# Reading the interface of a minibinder for an NTF2 family protein

The binder covers a largely helical surface on a nuclear transport factor 2 family protein from a Flavobacteriaceae bacterium, where hydrophobic side chains lie among acidic ones.

Target sequence: MKKLFLILLLIVASCQDKPIKNEAPLSGIIDQQNEKTTIVNEAPLSGIIDQQNEKTIIVEKLAQGYVDGKFEVAEAYFTEDGIHRVNDAEYTTEEIIAGYNFHSVLFDDIKHNDPWVTTMIYNNGQVFTNQWARWTGKSKITNEEHQIYFYCAWEWNGEKIIGTSCYFDTTIFESETQRYQEFLEVQLGL

Starting binder: KKLDFDFVENLFDKVEEIVKDEELKKKLKELREKFKKNSEGNGPYSIAMLFPLMALVAKVLRQ

Structures and outcomes here are computed, not measured, so every verdict on binding is a prediction from a modeled interface.

The binder has 63 residues, so all higher numbers belong to the target. Its first helix meets E185, L188 and L190, and its second pairs K34 with E94. Its third lies across Y91, E95, A98, G99, F102, V105, Y180, Q181 and L184. Each variant is built on the best design so far and compared with it.

## 1. Position 14

Does K to L at position 14 make a weaker binder? Yes, a far weaker one is predicted. K14, on the first helix, rests against L188 and L190. Leucine might seem to suit those neighbors, but the variant cannot be placed reliably, leaving the cause unclear.

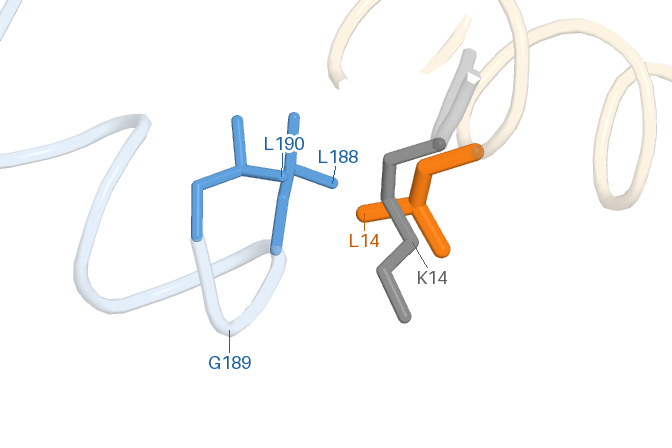
K to L at position 14 near L188 and L190, with the old side chain gray, the new one orange and target residues blue. These views use one predicted model apiece and draw its polar contacts as dashes; the text goes by what most predictions agree on, which may be fewer bonds.

## 2. Position 52

Will P to K at position 52 let the binder engage more strongly? Yes, more strongly, the model predicts. Proline, in the third helix, touches A98. Lysine keeps that contact and forms a salt bridge with E94, while K34 loses its own. A well-placed positive charge probably helps, as may removing a helix-straining proline. The edit is carried forward.

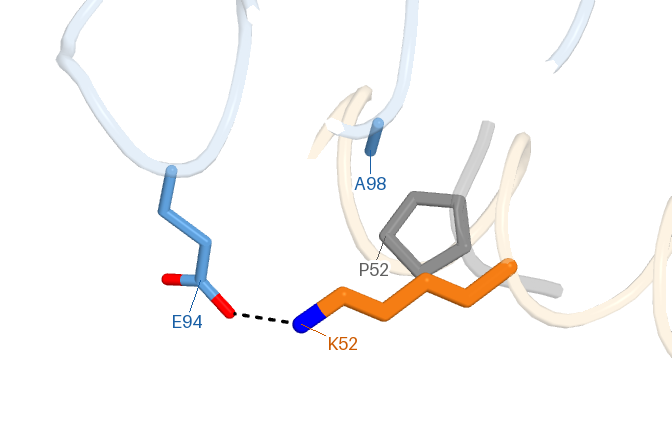
P to K at position 52, with E94 and A98.

## 3. Positions 15, 47, 48 and 51

Do V to L at position 15, I to Y at 47, A to G at 48 and F to M at 51 reduce the binder's hold? Yes, the predicted hold is greatly reduced. V15 only grazes L188, but the other three cover the stretch from Y91 to F102. No dependable pose emerges, and no single edit can be blamed.

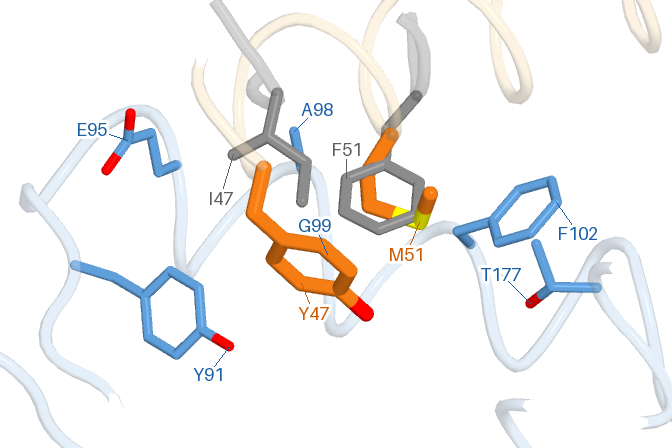
F to M at position 51 and I to Y at 47, with Y91, E95 and F102.

## 4. Positions 46 and 55

Do S to W at position 46 and A to V at 55 cost anything? Yes, much predicted binding is lost. The loop residue S46 brushes E95, whereas tryptophan finds no lasting partner. Valine presses on A98 and F102, where alanine only skims F102 and V105. The binder shifts and K52 leaves A98, though either edit could be responsible.

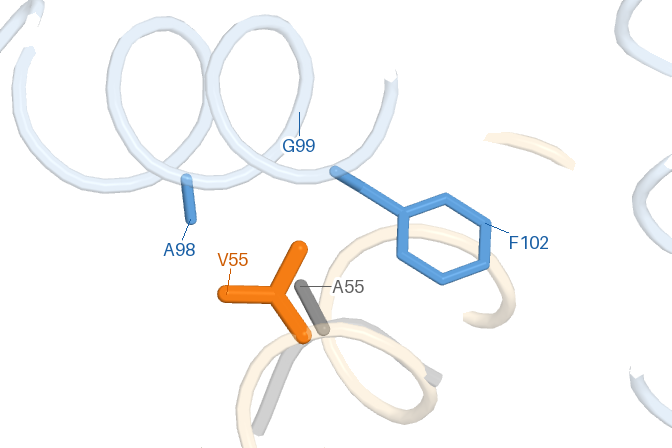
A to V at position 55 near A98 and F102, with the old binder laid onto the new pose.

## 5. Positions 52 and 55

With K to F at position 52 and A to L at 55, does the variant gain or lose affinity? It loses predicted affinity. Phenylalanine lies against E94, E95 and A98 but cannot form lysine's salt bridge, a plausible cost. Leucine reaches A98 and N101, and the backbone hydrogen bonds from M54 and A58 to Y180 disappear.

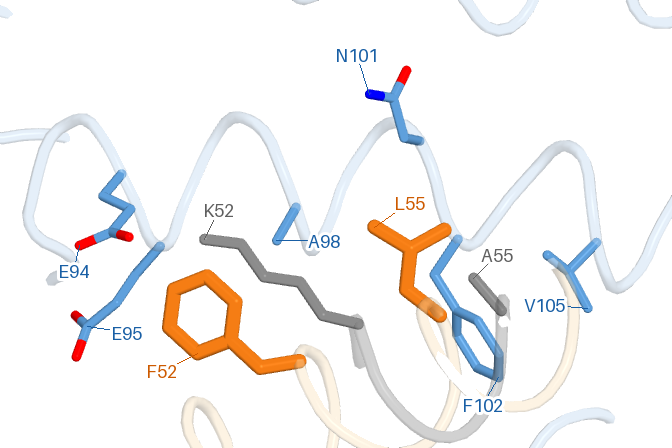
K to F at position 52 and A to L at 55, with E94, A98 and N101.

## 6. Position 47

Is the binder weaker with I to A at position 47? Yes, it is predicted to be weaker. Isoleucine, early in the third helix, touches Y91 and E95, while alanine reaches only E95. The lost hydrophobic contact with the tyrosine ring probably matters.

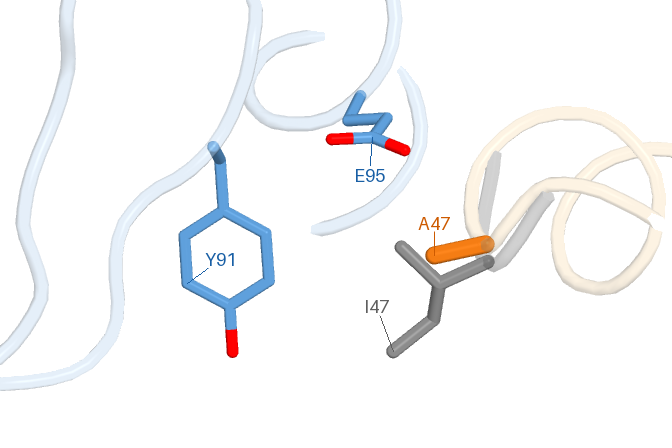
I to A at position 47, with Y91 and E95.

## 7. Position 55

Will A to I at position 55 strengthen engagement? No, the binder is expected to engage about as strongly. Isoleucine fits against N101, F102 and V105, and A58 gains contact with V105, but K52 loses A98. These changes may offset each other, and alanine stays.

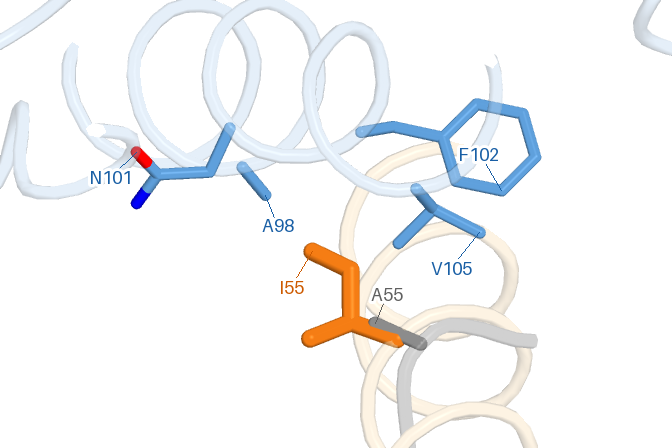
A to I at position 55, with N101, F102 and V105.

## 8. Positions 10 and 47

Do N to R at position 10 and I to V at 47 loosen the hold? Yes, the modeled hold is reduced. Arginine, like asparagine, only brushes L190. Valine loses E95 and scarcely reaches Y91, echoing the shortening to alanine, although arginine's share is unknown.

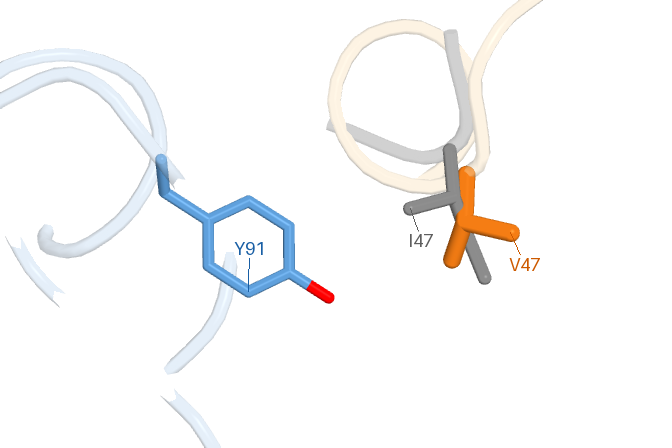
I to V at position 47 near Y91, with the old binder laid onto the new pose.

## 9. Position 54

Is there a cost to M to W at position 54? Yes, predicted binding falls. Methionine sits against F102 and Y180. Tryptophan keeps both, along with the backbone hydrogen bond to Y180, and adds T177 and Q181. The contacts do not explain the loss, though a rigid ring may fit less comfortably than flexible methionine.

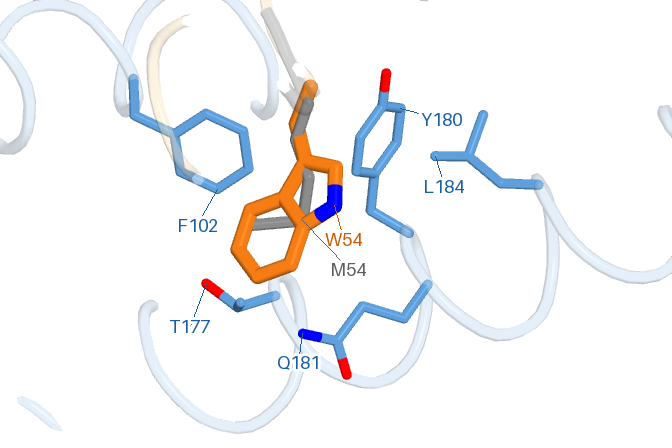
M to W at position 54, with F102, T177, Y180 and Q181.

## 10. Positions 7, 11, 48 and 51

Is affinity gained or lost with F to S at position 7, L to I at 11, A to F at 48 and F to N at 51? Predicted affinity drops steeply. Serine gives up F7's contacts with E185 and L190, and isoleucine loosens the contact with L190. F48 spreads over Y91, E95, I96 and G99, but N51 retains only F102, losing A98 and G99. The backbone hydrogen bonds to Y180 also go. Thinner hydrophobic packing on two helices may contribute.

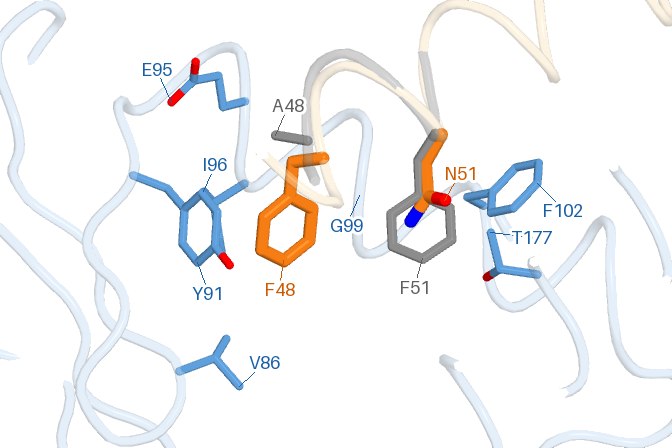
A to F at position 48 and F to N at 51 near Y91, G99 and F102, with the old binder laid onto the new pose.

## 11. Positions 7 and 18

Do F to L at position 7 and I to V at 18 weaken the binder? Yes, severely, according to the prediction. Neither smaller residue keeps a stable target contact. F7 lies against E185 and L190 while I18 merely grazes L188, so the missing ring is the likelier cause.

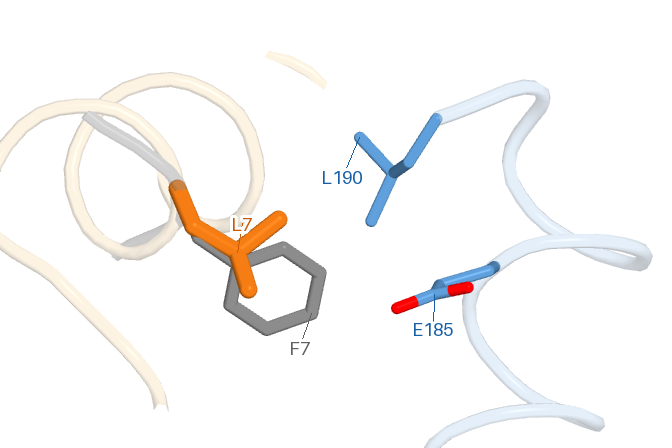
F to L at position 7, with E185 and L190.

## 12. Positions 14, 46, 47 and 51

Will K to Q at position 14, S to H at 46, I to F at 47 and F to Q at 51 bring stronger engagement? No, predicted engagement is far weaker. The edits disturb both the contact with L188 and L190 and the patch around Y91 and F102. Without a trustworthy pose, the cause stays open.

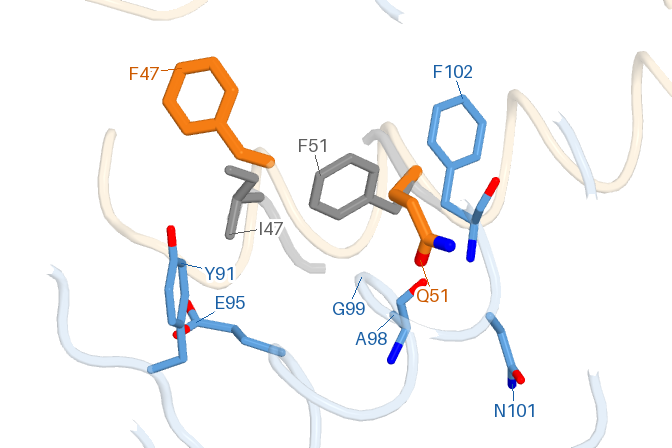
F to Q at position 51 and I to F at 47 near Y91 and F102, with the variant laid onto the earlier design's pose.

## 13. Positions 3, 14, 15 and 54

Is the hold reduced by L to V at position 3, K to Q at 14, V to Y at 15 and M to K at 54? Yes, the expected hold falls sharply. L3 and V15 touch the target only lightly, whereas K14 and M54 lie against hydrophobic residues. A charge beside F102 and Y180 could be costly, but the model settles on no reliable placement.

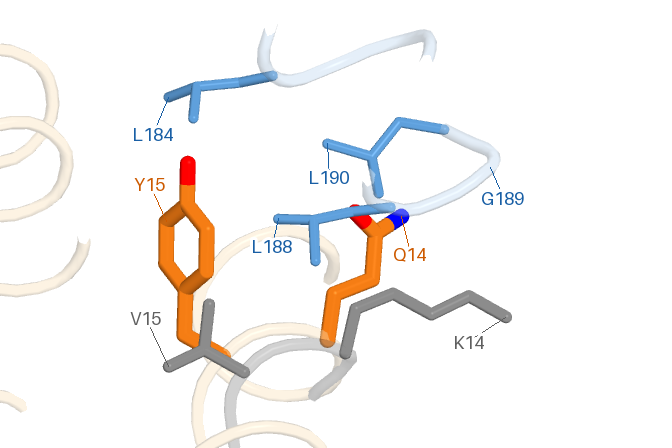
K to Q at position 14 and V to Y at 15 near L188 and L190, with the variant laid onto the earlier design's pose.

## 14. Position 55

Does A to Y at position 55 cost any binding? Yes, binding is predicted to decline. Tyrosine only skims V105, K52 leaves A98, and A58 loses its hydrogen bond to Y180. Since isoleucine is tolerated, the trouble may be the ring's size and shape.

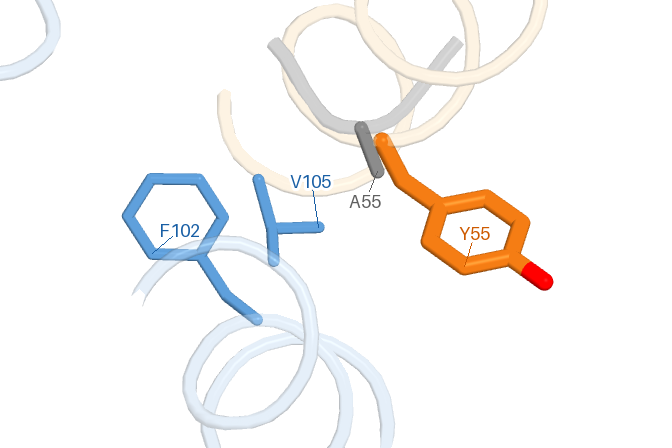
A to Y at position 55, with F102 and V105.

## 15. Positions 57 and 61

Do V to L at position 57 and L to F at 61 raise or lower affinity? They lower predicted affinity greatly. Position 57, on the third helix, still meets L184. Phenylalanine turns light contacts with F183, L184 and L188 into close ones and adds Q187. This extra packing leaves the loss unexplained.

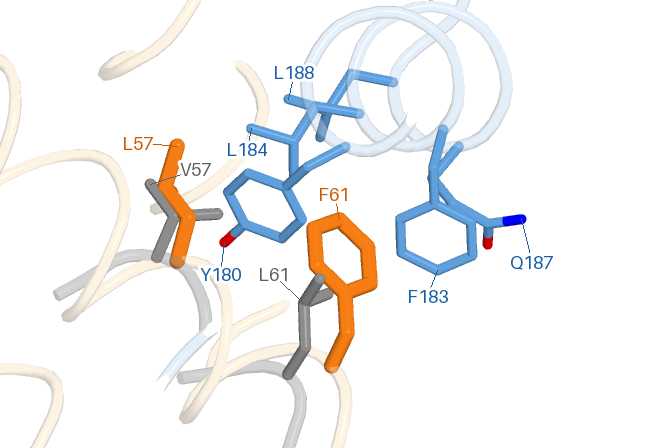
L to F at position 61 and V to L at 57, with F183, L184, Q187 and L188.

## 16. Positions 4, 34, 51 and 57

Do D to Q at position 4, K to R at 34, F to W at 51 and V to T at 57 make a weaker binder? Not weaker; stronger, in the prediction. Arginine restores the second helix's salt bridge to E94. Tryptophan keeps G99 and F102 and trades A98 for Y91, a suitable aromatic partner. Threonine still meets L184, and position 4 remains without a steady contact. The bridge and the larger ring may both help, but neither is tested alone. All four edits are carried forward.

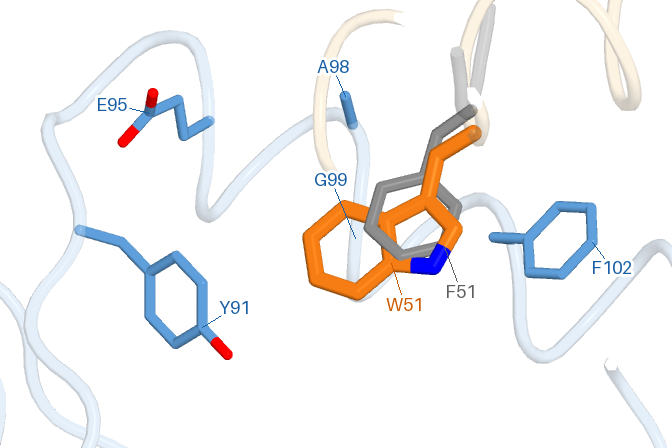
F to W at position 51, with Y91, G99 and F102.

## 17. Positions 52 and 62

Will K to R at position 52 and R to K at 62 let the binder engage more strongly? Yes, the computed engagement is stronger. Arginine keeps the E94 salt bridge and the A98 contact. K62 comes near the like-charged K140, where R62 has no steady partner, and M54 loses its hydrogen bond to Y180. These contacts do not explain the gain, though arginine's broad charged group may suit E94. Both edits are kept.

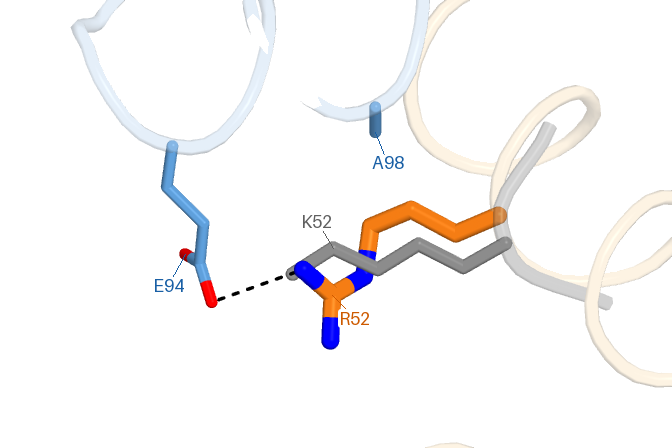
K to R at position 52, with E94 and A98.

## What the target wants

Variant 17 is the best design overall, with a confidently modeled interface and far better predicted binding than the start.

Final binder: KKLQFDFVENLFDKVEEIVKDEELKKKLKELRERFKKNSEGNGPYSIAMLWRLMALTAKVLKQ

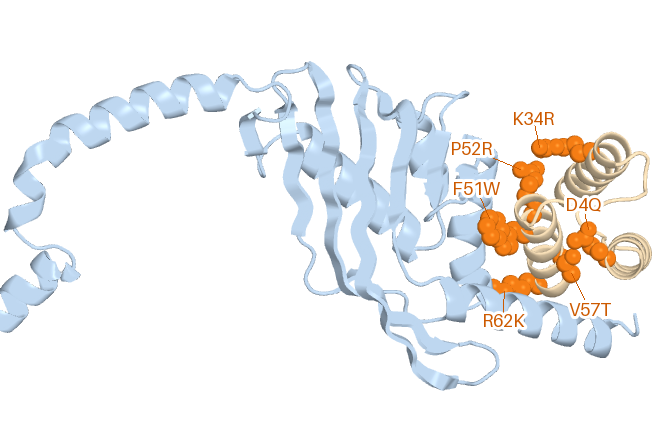
The final complex, with the target pale blue, the binder pale orange and side chains that differ from the start as orange spheres.

The predictions favor positive charge facing E94, supplied by binder position 52 and, less certainly, 34. They favor an aromatic ring at 51 over G99 and F102, and methionine at 54 against F102 and Y180. On the first helix, they favor keeping F7, L11 and K14 around the target's L190. Isoleucine is preferred to shorter residues at 47, although it is not among the final design's main contacts.

Small residues at 48, 57 and 58 complete the modeled interface, and 55 accepts alanine or isoleucine. The predictions argue against leucine at 14, tryptophan at 54, tyrosine at 55 and enlarging 57 and 61 together. Evidence from combined edits also discourages shrinking 7 or putting a small polar residue at 51. On this surface, added bulk and extra contacts do not by themselves improve predicted binding.